The starting design was a 70-residue minibinder against a DUF721 domain-containing protein from unclassified Acidobacteriota. All structures and binding outcomes here were predicted by computation, and none was measured in an assay.

Target: METPQRVAIRAGEKSLRLDMPKLLGGAGRGIMPLEALLSAYAGSLNVVGNFVAKTTDFDLRHWEFTIWAEFDPRGIYGLAKVRKAILVVHVEARVTTSESERRLAQLRKTIAARDPVHNLLKSSGVRFREQWTRVPPSGSETKARKK

Starting design: MAERTYIMRGEFTDGTILTYEAKATTEEEEAEIFRTWRDLIKKHYEKVPDAVLKIPVKAKELDDDEEFEQ

Predicted complex (target, then binder):
């Protein structure tokens, strides 16, 4: 049976379980709260990014994100007064596209301007470090002209 | 309580990875594991005051039936 450190969360008919992190002695089998926060950001990037790509005719074939936070845990442990625990959010995006580097840079800027999670984090004082890399489509991929 | 194995891990921005593995069969043993881990974190910050933890997630856009296994 699960320990009391786990929480079940319902959102409509869907559910999510969050576990105590290994950082605090949890089993680490499920997503910890800070990972869930960063995952929500990744999901937001995907939603906003797909909308922007479609409405600007950007050739978006596929993408992957690696997002990581620089996090000061000392406040949790009572080891220091920590006013801002999330200091930097790094975003590494690998974007499969036939578009130029310039178009990719413009896509990134437009997404950052519109993404509500990005802007929530920015307004809290989080610094962003981003690396967006184009991955050319493989020879087996069909170039999409619509959608 | 049943025997539980605790694997504590933190990766820091200076490249250090701290780990601590221990087993507990009582609540007091469990509490001592948590205190030991806290003290290891404390000692690392005394040595490298500017180091903080890395918390990564990875996401990829899925095809219709594709799943990203945890």

The binder's third strand paired with a target strand, making backbone hydrogen bonds from W63 to F71 of the target. From there, binder I55 and V57 reached the target helix bearing L34, E35 and L38. The binder's helix lay against target P73, R74, Y77 and L79, with binder W37 hydrogen-bonded to target Y77 and the backbone of target L23. Each candidate was made from the working design, the best so far, and its mutations were kept only where stated.

## Candidate 1

With Y45I and V57E, the binder likely ranked below the working design. Binder Y45 had rested on target P73 and R74, and V57 on target E35, L38 and I67. The candidate had no reliable pose. A glutamate among hydrophobic residues and beside another acid may have been costly, as may losing the aromatic ring.

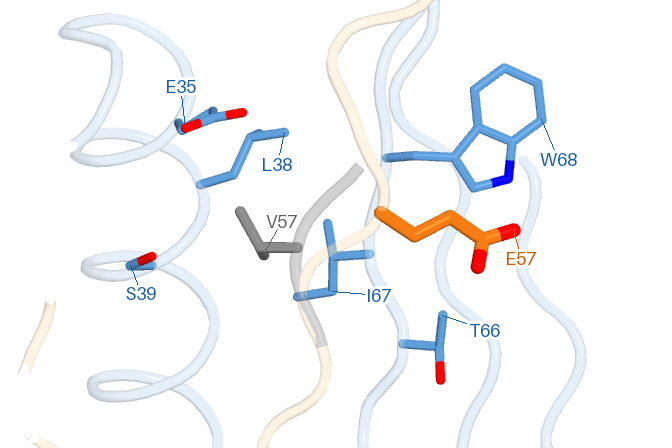
V57E near target E35, L38 and I67, with the old side chain gray, the new one orange and target residues blue. Throughout, dashed lines are the polar contacts of just the one model drawn; the text counts only contacts that most of the models share.

## Candidate 2

Predicted affinity with I17T and F68A showed no real departure from the working design. Neither binder position touched the target steadily before or after, which probably explains the tolerance, although binder V52 lost contact with target F71.

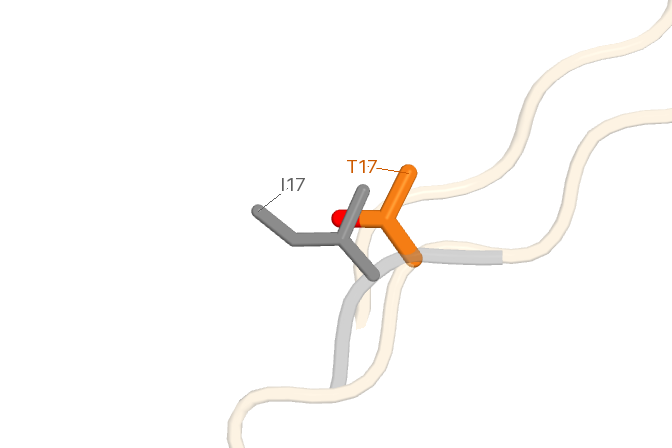
I17T, with no target residue near enough to draw.

## Candidate 3

The F34M, R38Y and E61D variant had computed binding on par with the working design. Binder position 34 still only grazed target L24 and G25, and Y38 covered target Y77 and L79 as arginine had. Binder D61 added hydrogen bonds to target H62 and W63, without apparent net benefit.

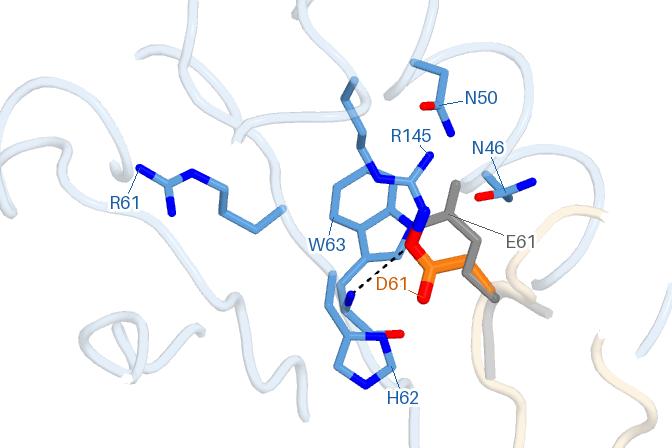
E61D near target H62 and W63.

## Candidate 4

Predicted binding by the R38F and I41L variant trailed that of the working design, and its placement was uncertain. Both original binder residues had leaned on target Y77. Since an aromatic ring at 38 had been tolerated in candidate 3, the altered branching at 41 is a suspect, though it was never tested alone.

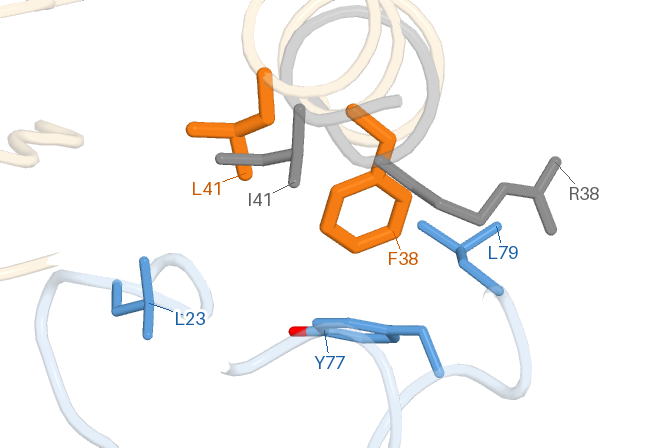
R38F and I41L near target Y77 and L79.

## Candidate 5

For Y45R and I55S, the prediction was that binding deteriorated. No dependable pose emerged. Serine would leave vacant much of the space binder I55 had filled against target L34, L38 and F71, while arginine at 45 could repel target R74.

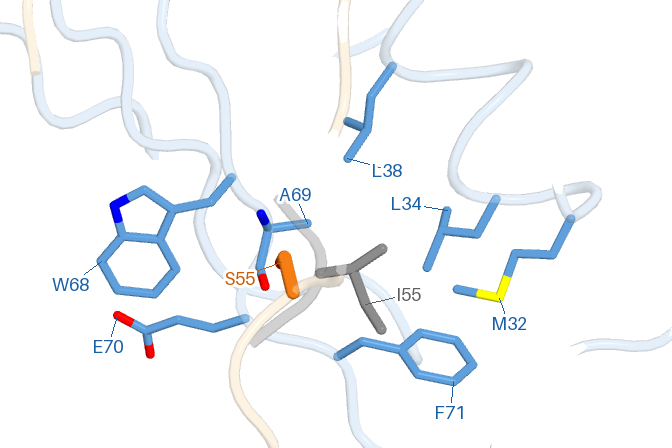
I55S, laid onto the earlier design's pose, near target L34, L38 and F71.

## Candidate 6

Modelling indicated that K54R, K58R and K60L weakened the interface. Binder K54 had lain on target W68 and K60 on target H62 and E64, while K58 brushed target F65 and T66. The candidate could not be placed with confidence, and the old contacts do not reveal why.

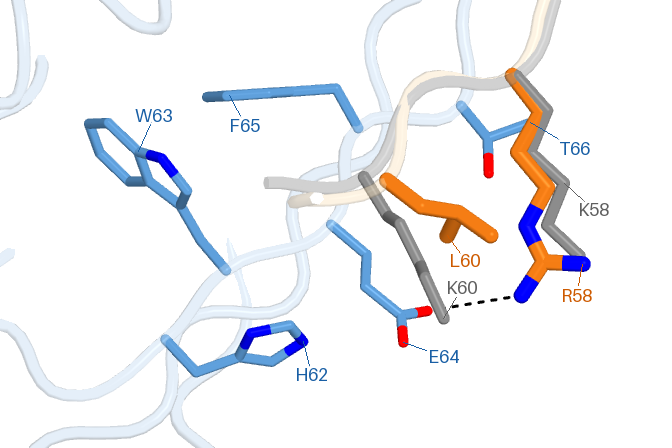
K60L and K58R near target H62, E64 and T66.

## Candidate 7

With F34L and I55K, the binder likely fell below the working design. Its pose was unresolved. Binder F34 had hardly met the target, so the likelier cause was a charge introduced where I55 had nestled against target L34, L38 and F71.

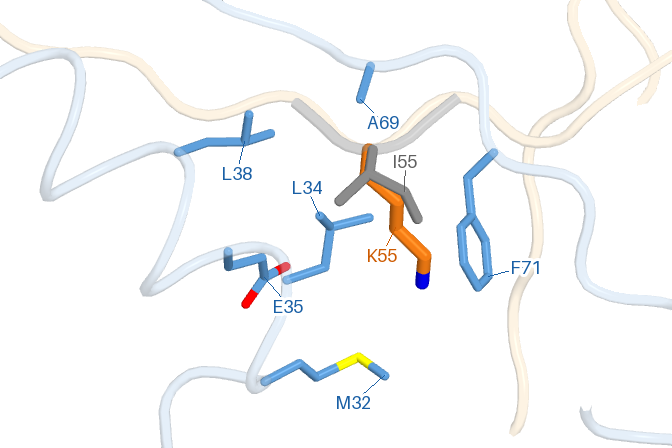
I55K near target L34, L38 and F71.

## Candidate 8

Predicted affinity with T13D and L53F stayed about level with the working design. Binder F53 kept leucine's contacts with target L23, F71 and P73, suggesting room for a ring. Binder D13 traded packing on target W68 and E70 for a like charge near E70. Elsewhere, binder R9 gained target K22 and binder R38 lost target Y77.

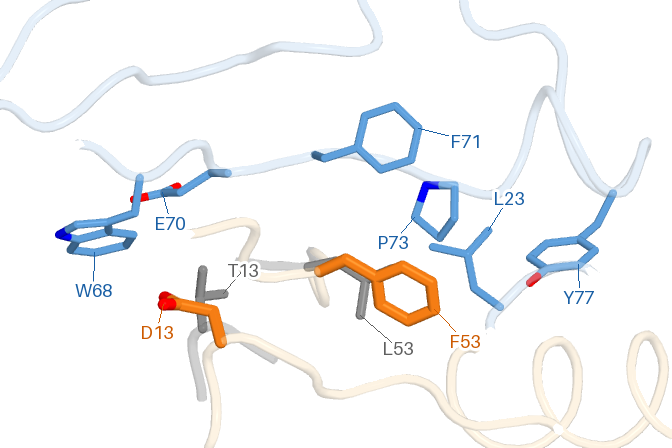
L53F and T13D near target E70, F71 and P73.

## Candidate 9

The Y45I and I55W variant had weaker computed binding than the working design, with no trustworthy pose. Tryptophan is hydrophobic but may have been too bulky beside target L34 and L38. The binder also gave up the ring that had covered target P73 and R74, so the cause remained ambiguous.

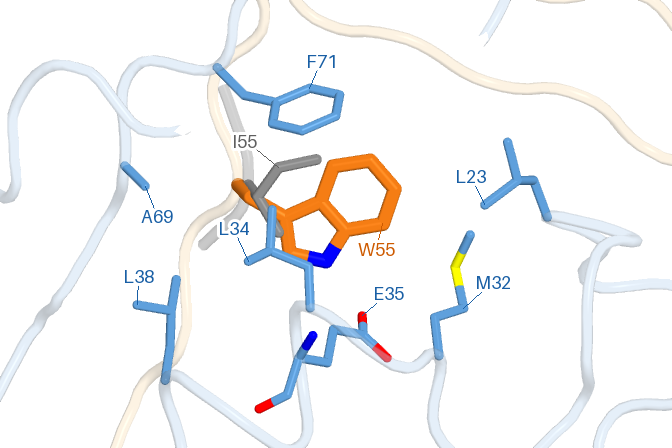
I55W near target L34, L38 and F71.

## Candidate 10

Predicted binding by the V52R and V57I variant far surpassed that of the working design. Binder I57 kept valine's contacts with target E35, L38 and I67, and its extra carbon plausibly filled the site better. Binder R52 left target F71 and D72 but stayed on L87 and E70, whose charge it complemented. Both mutations were carried forward, their separate contributions unknown.

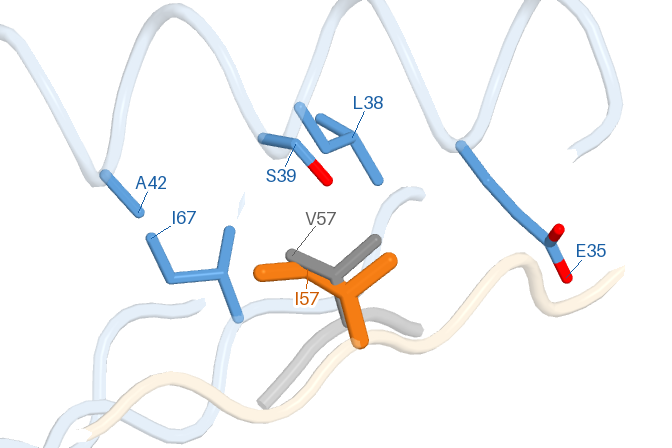
V57I near target E35, L38 and I67.

## Candidate 11

For M8F and E61M, the prediction was that binding improved. Binder F8 reached target L24 as well as G25, and neighbouring R9 settled against target K22. Binder M61 kept its hold on target W63 and added packing and a backbone hydrogen bond with H62. More nonpolar contact at both sites may have helped, and both mutations joined the working design.

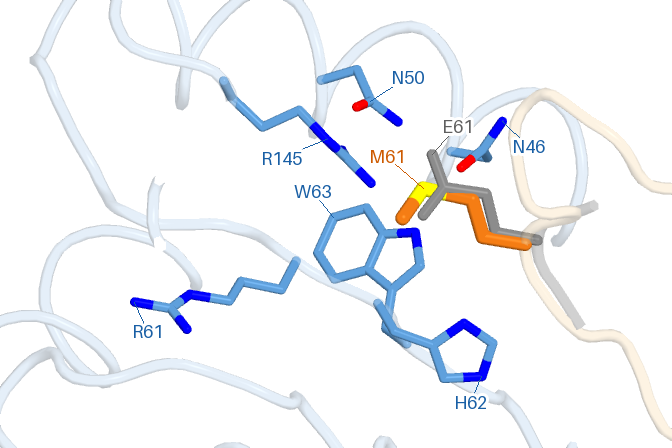
E61M near target H62 and W63.

## Candidate 12

Modelling indicated that A2E and K60W strengthened the interface, and both were kept. Binder position 2 had no steady target contact in either form. Binder W60 lay on target E64 but lost lysine's contact with H62, and binder K58 came off target T66. These contacts do not explain the gain.

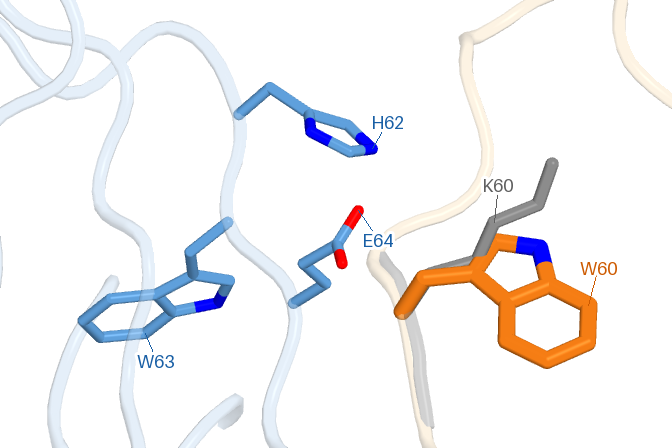
K60W near target H62, W63 and E64.

## Candidate 13

With F8T and K42V, the binder likely ranked beneath the working design. Binder V42 still touched target L79, but T8 shifted from target L24 and G25 to L23. Binder Y6 and I33 gained contacts with that loop, while R9 and W37 lost their hydrogen bonds to its backbone. This rearrangement may account for the decline.

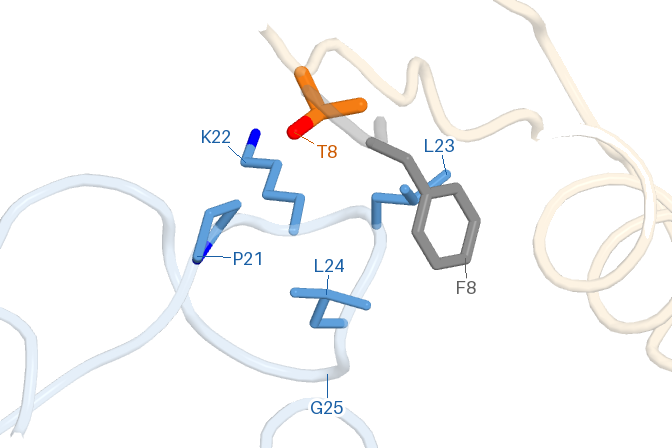
F8T near target L23, L24 and G25.

## Candidate 14

Predicted affinity with F8M, Y45L and I57V declined from that of the working design. Binder M8 lost target L24, L45 lost target P73, and V57 offered less bulk to the same neighbours. Binder I41 also left target L79, and binder R52 approached the like-charged target R74. Thinner packing at several sites may have added up.

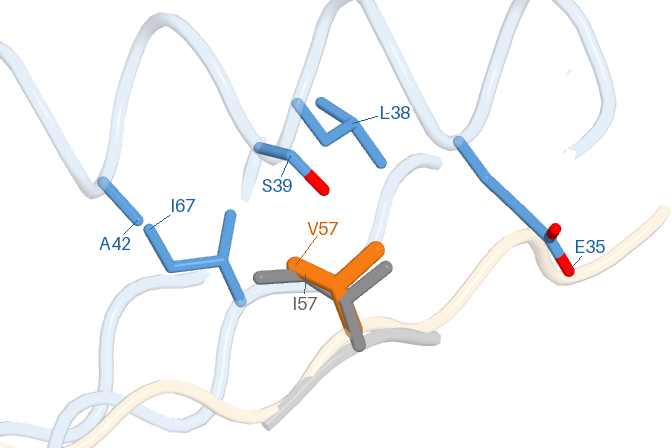
I57V near target E35, L38 and I67.

## Candidate 15

The I55Y, I57N and M61K variant had far weaker computed binding than the working design. Binder Y55 lost target L38, N57 had no steady contact, and K61 left target L60, H62 and W63 for E64. Backbone bonds to target I67 and W63 disappeared, suggesting that the paired strands had partly separated. A new salt bridge from binder K58 to target E35 evidently did not compensate.

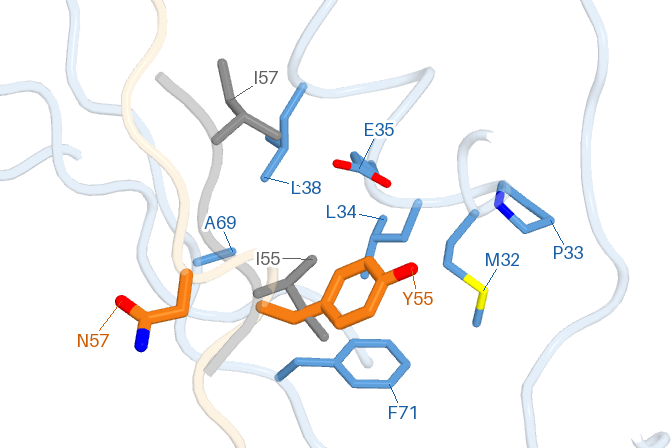
I55Y and I57N near target L34, E35 and L38.

## Candidate 16

Predicted binding by the I7A, G10V and L40I variant exceeded that of the working design, and all three mutations were adopted. Binder V10 supplied a hydrophobic side chain against target L23, which binder L53 no longer touched. Valine also suits a strand better than glycine, making it a plausible but unproven contributor. Binder position 7 still only skimmed the target, and 40 stayed clear.

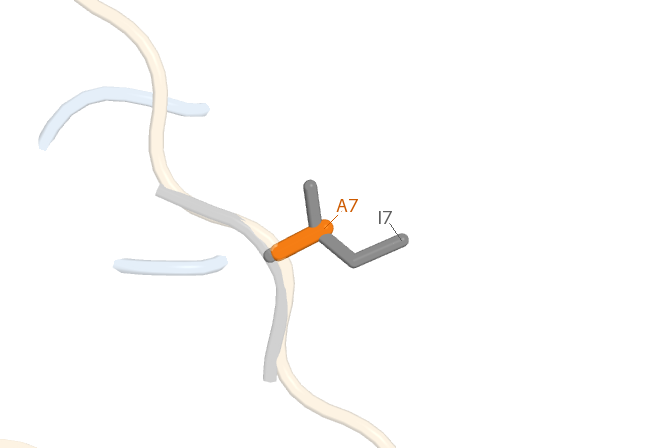
I7A, with no target residue close enough to show.

## Candidate 17

For I57R and M61R, the prediction was that binding deteriorated sharply. Binder R57 hydrogen-bonded to target S39 and kept L38, but lost packing on E35 and I67. Binder R61 exchanged packing on target L60, H62 and W63 for N46. Strand pairing at both positions survived, suggesting that it needs well-fitted side chains as well.

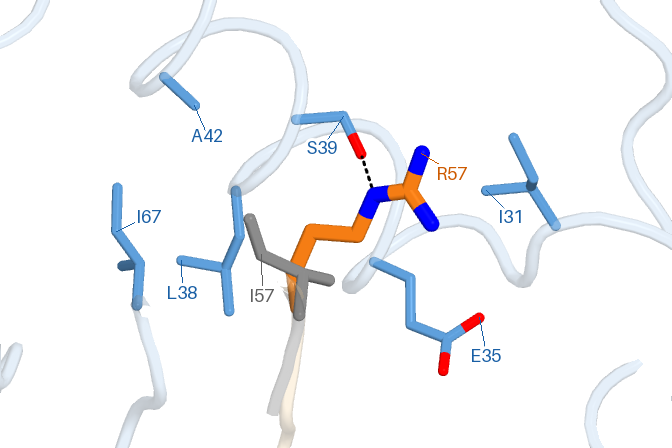
I57R near target L38, S39 and I67.

## Candidate 18

Modelling indicated that W37V, R52L and I55L greatly weakened the interface, leaving no credible pose. Valine could not make binder W37's hydrogen bonds to target L23 and Y77, nor leucine the salt bridge from binder R52 to target E70. Those losses obscured whether leucine could replace binder I55 against target M32, L34 and L38.

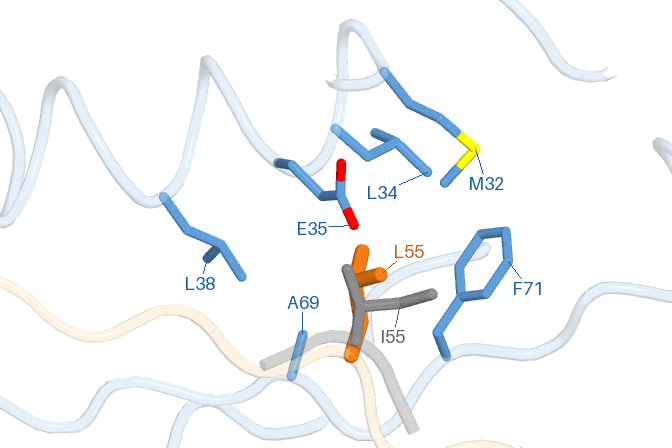
I55L near target M32, L34 and L38.

## Candidate 19

With R38Q, Y45Q and I57G, the binder likely ranked far below the working design, and its position on the target was uncertain. Glycine removed the side chain facing target L38 and I67 and probably loosened the strand. The glutamines may also have covered target P73, R74, Y77 and L79 less well.

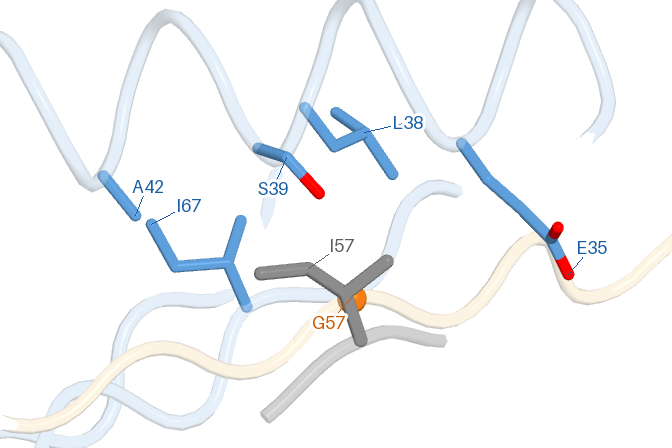
I57G near target E35, L38 and I67.

## Sequence and interface

Candidate 16 was the best overall, with a confidently modelled interface and far stronger predicted binding than the start. It carried A2E, I7A, M8F, G10V, L40I, V52R, V57I, K60W and E61M.

Final design: MEERTYAFRVEFTDGTILTYEAKATTEEEEAEIFRTWRDIIKKHYEKVPDARLKIPIKAWMLDDDEEFEQ

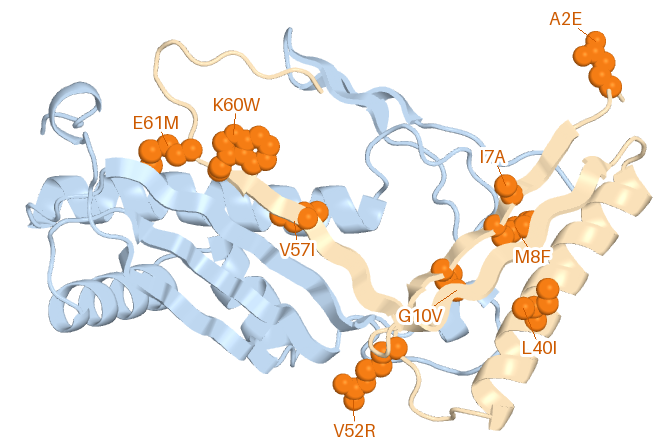
The whole final complex, with the target pale blue, the binder pale orange and side chains differing from the start as orange spheres.

The predictions favored a binder strand paired along target W63 to F71, with isoleucines at binder 55 and 57 against the target helix around L38. Leucine or phenylalanine served at binder 53, arginine at 52 beside target E70, tryptophan at 60, and methionine at 61 against target H62 and W63. They also favored binder F8 and V10 on the target's L23 to G25 loop, and keeping binder W37, I41 and Y45 against the target's P73 to L79 stretch.

Because mutations came in groups, these preferences are inferences. The predictions argued against charged, polar or tiny residues at binder 55 and 57, large rings at 55, basic residues at 61, and giving up the aromatic side chains at 8, 37 or 45.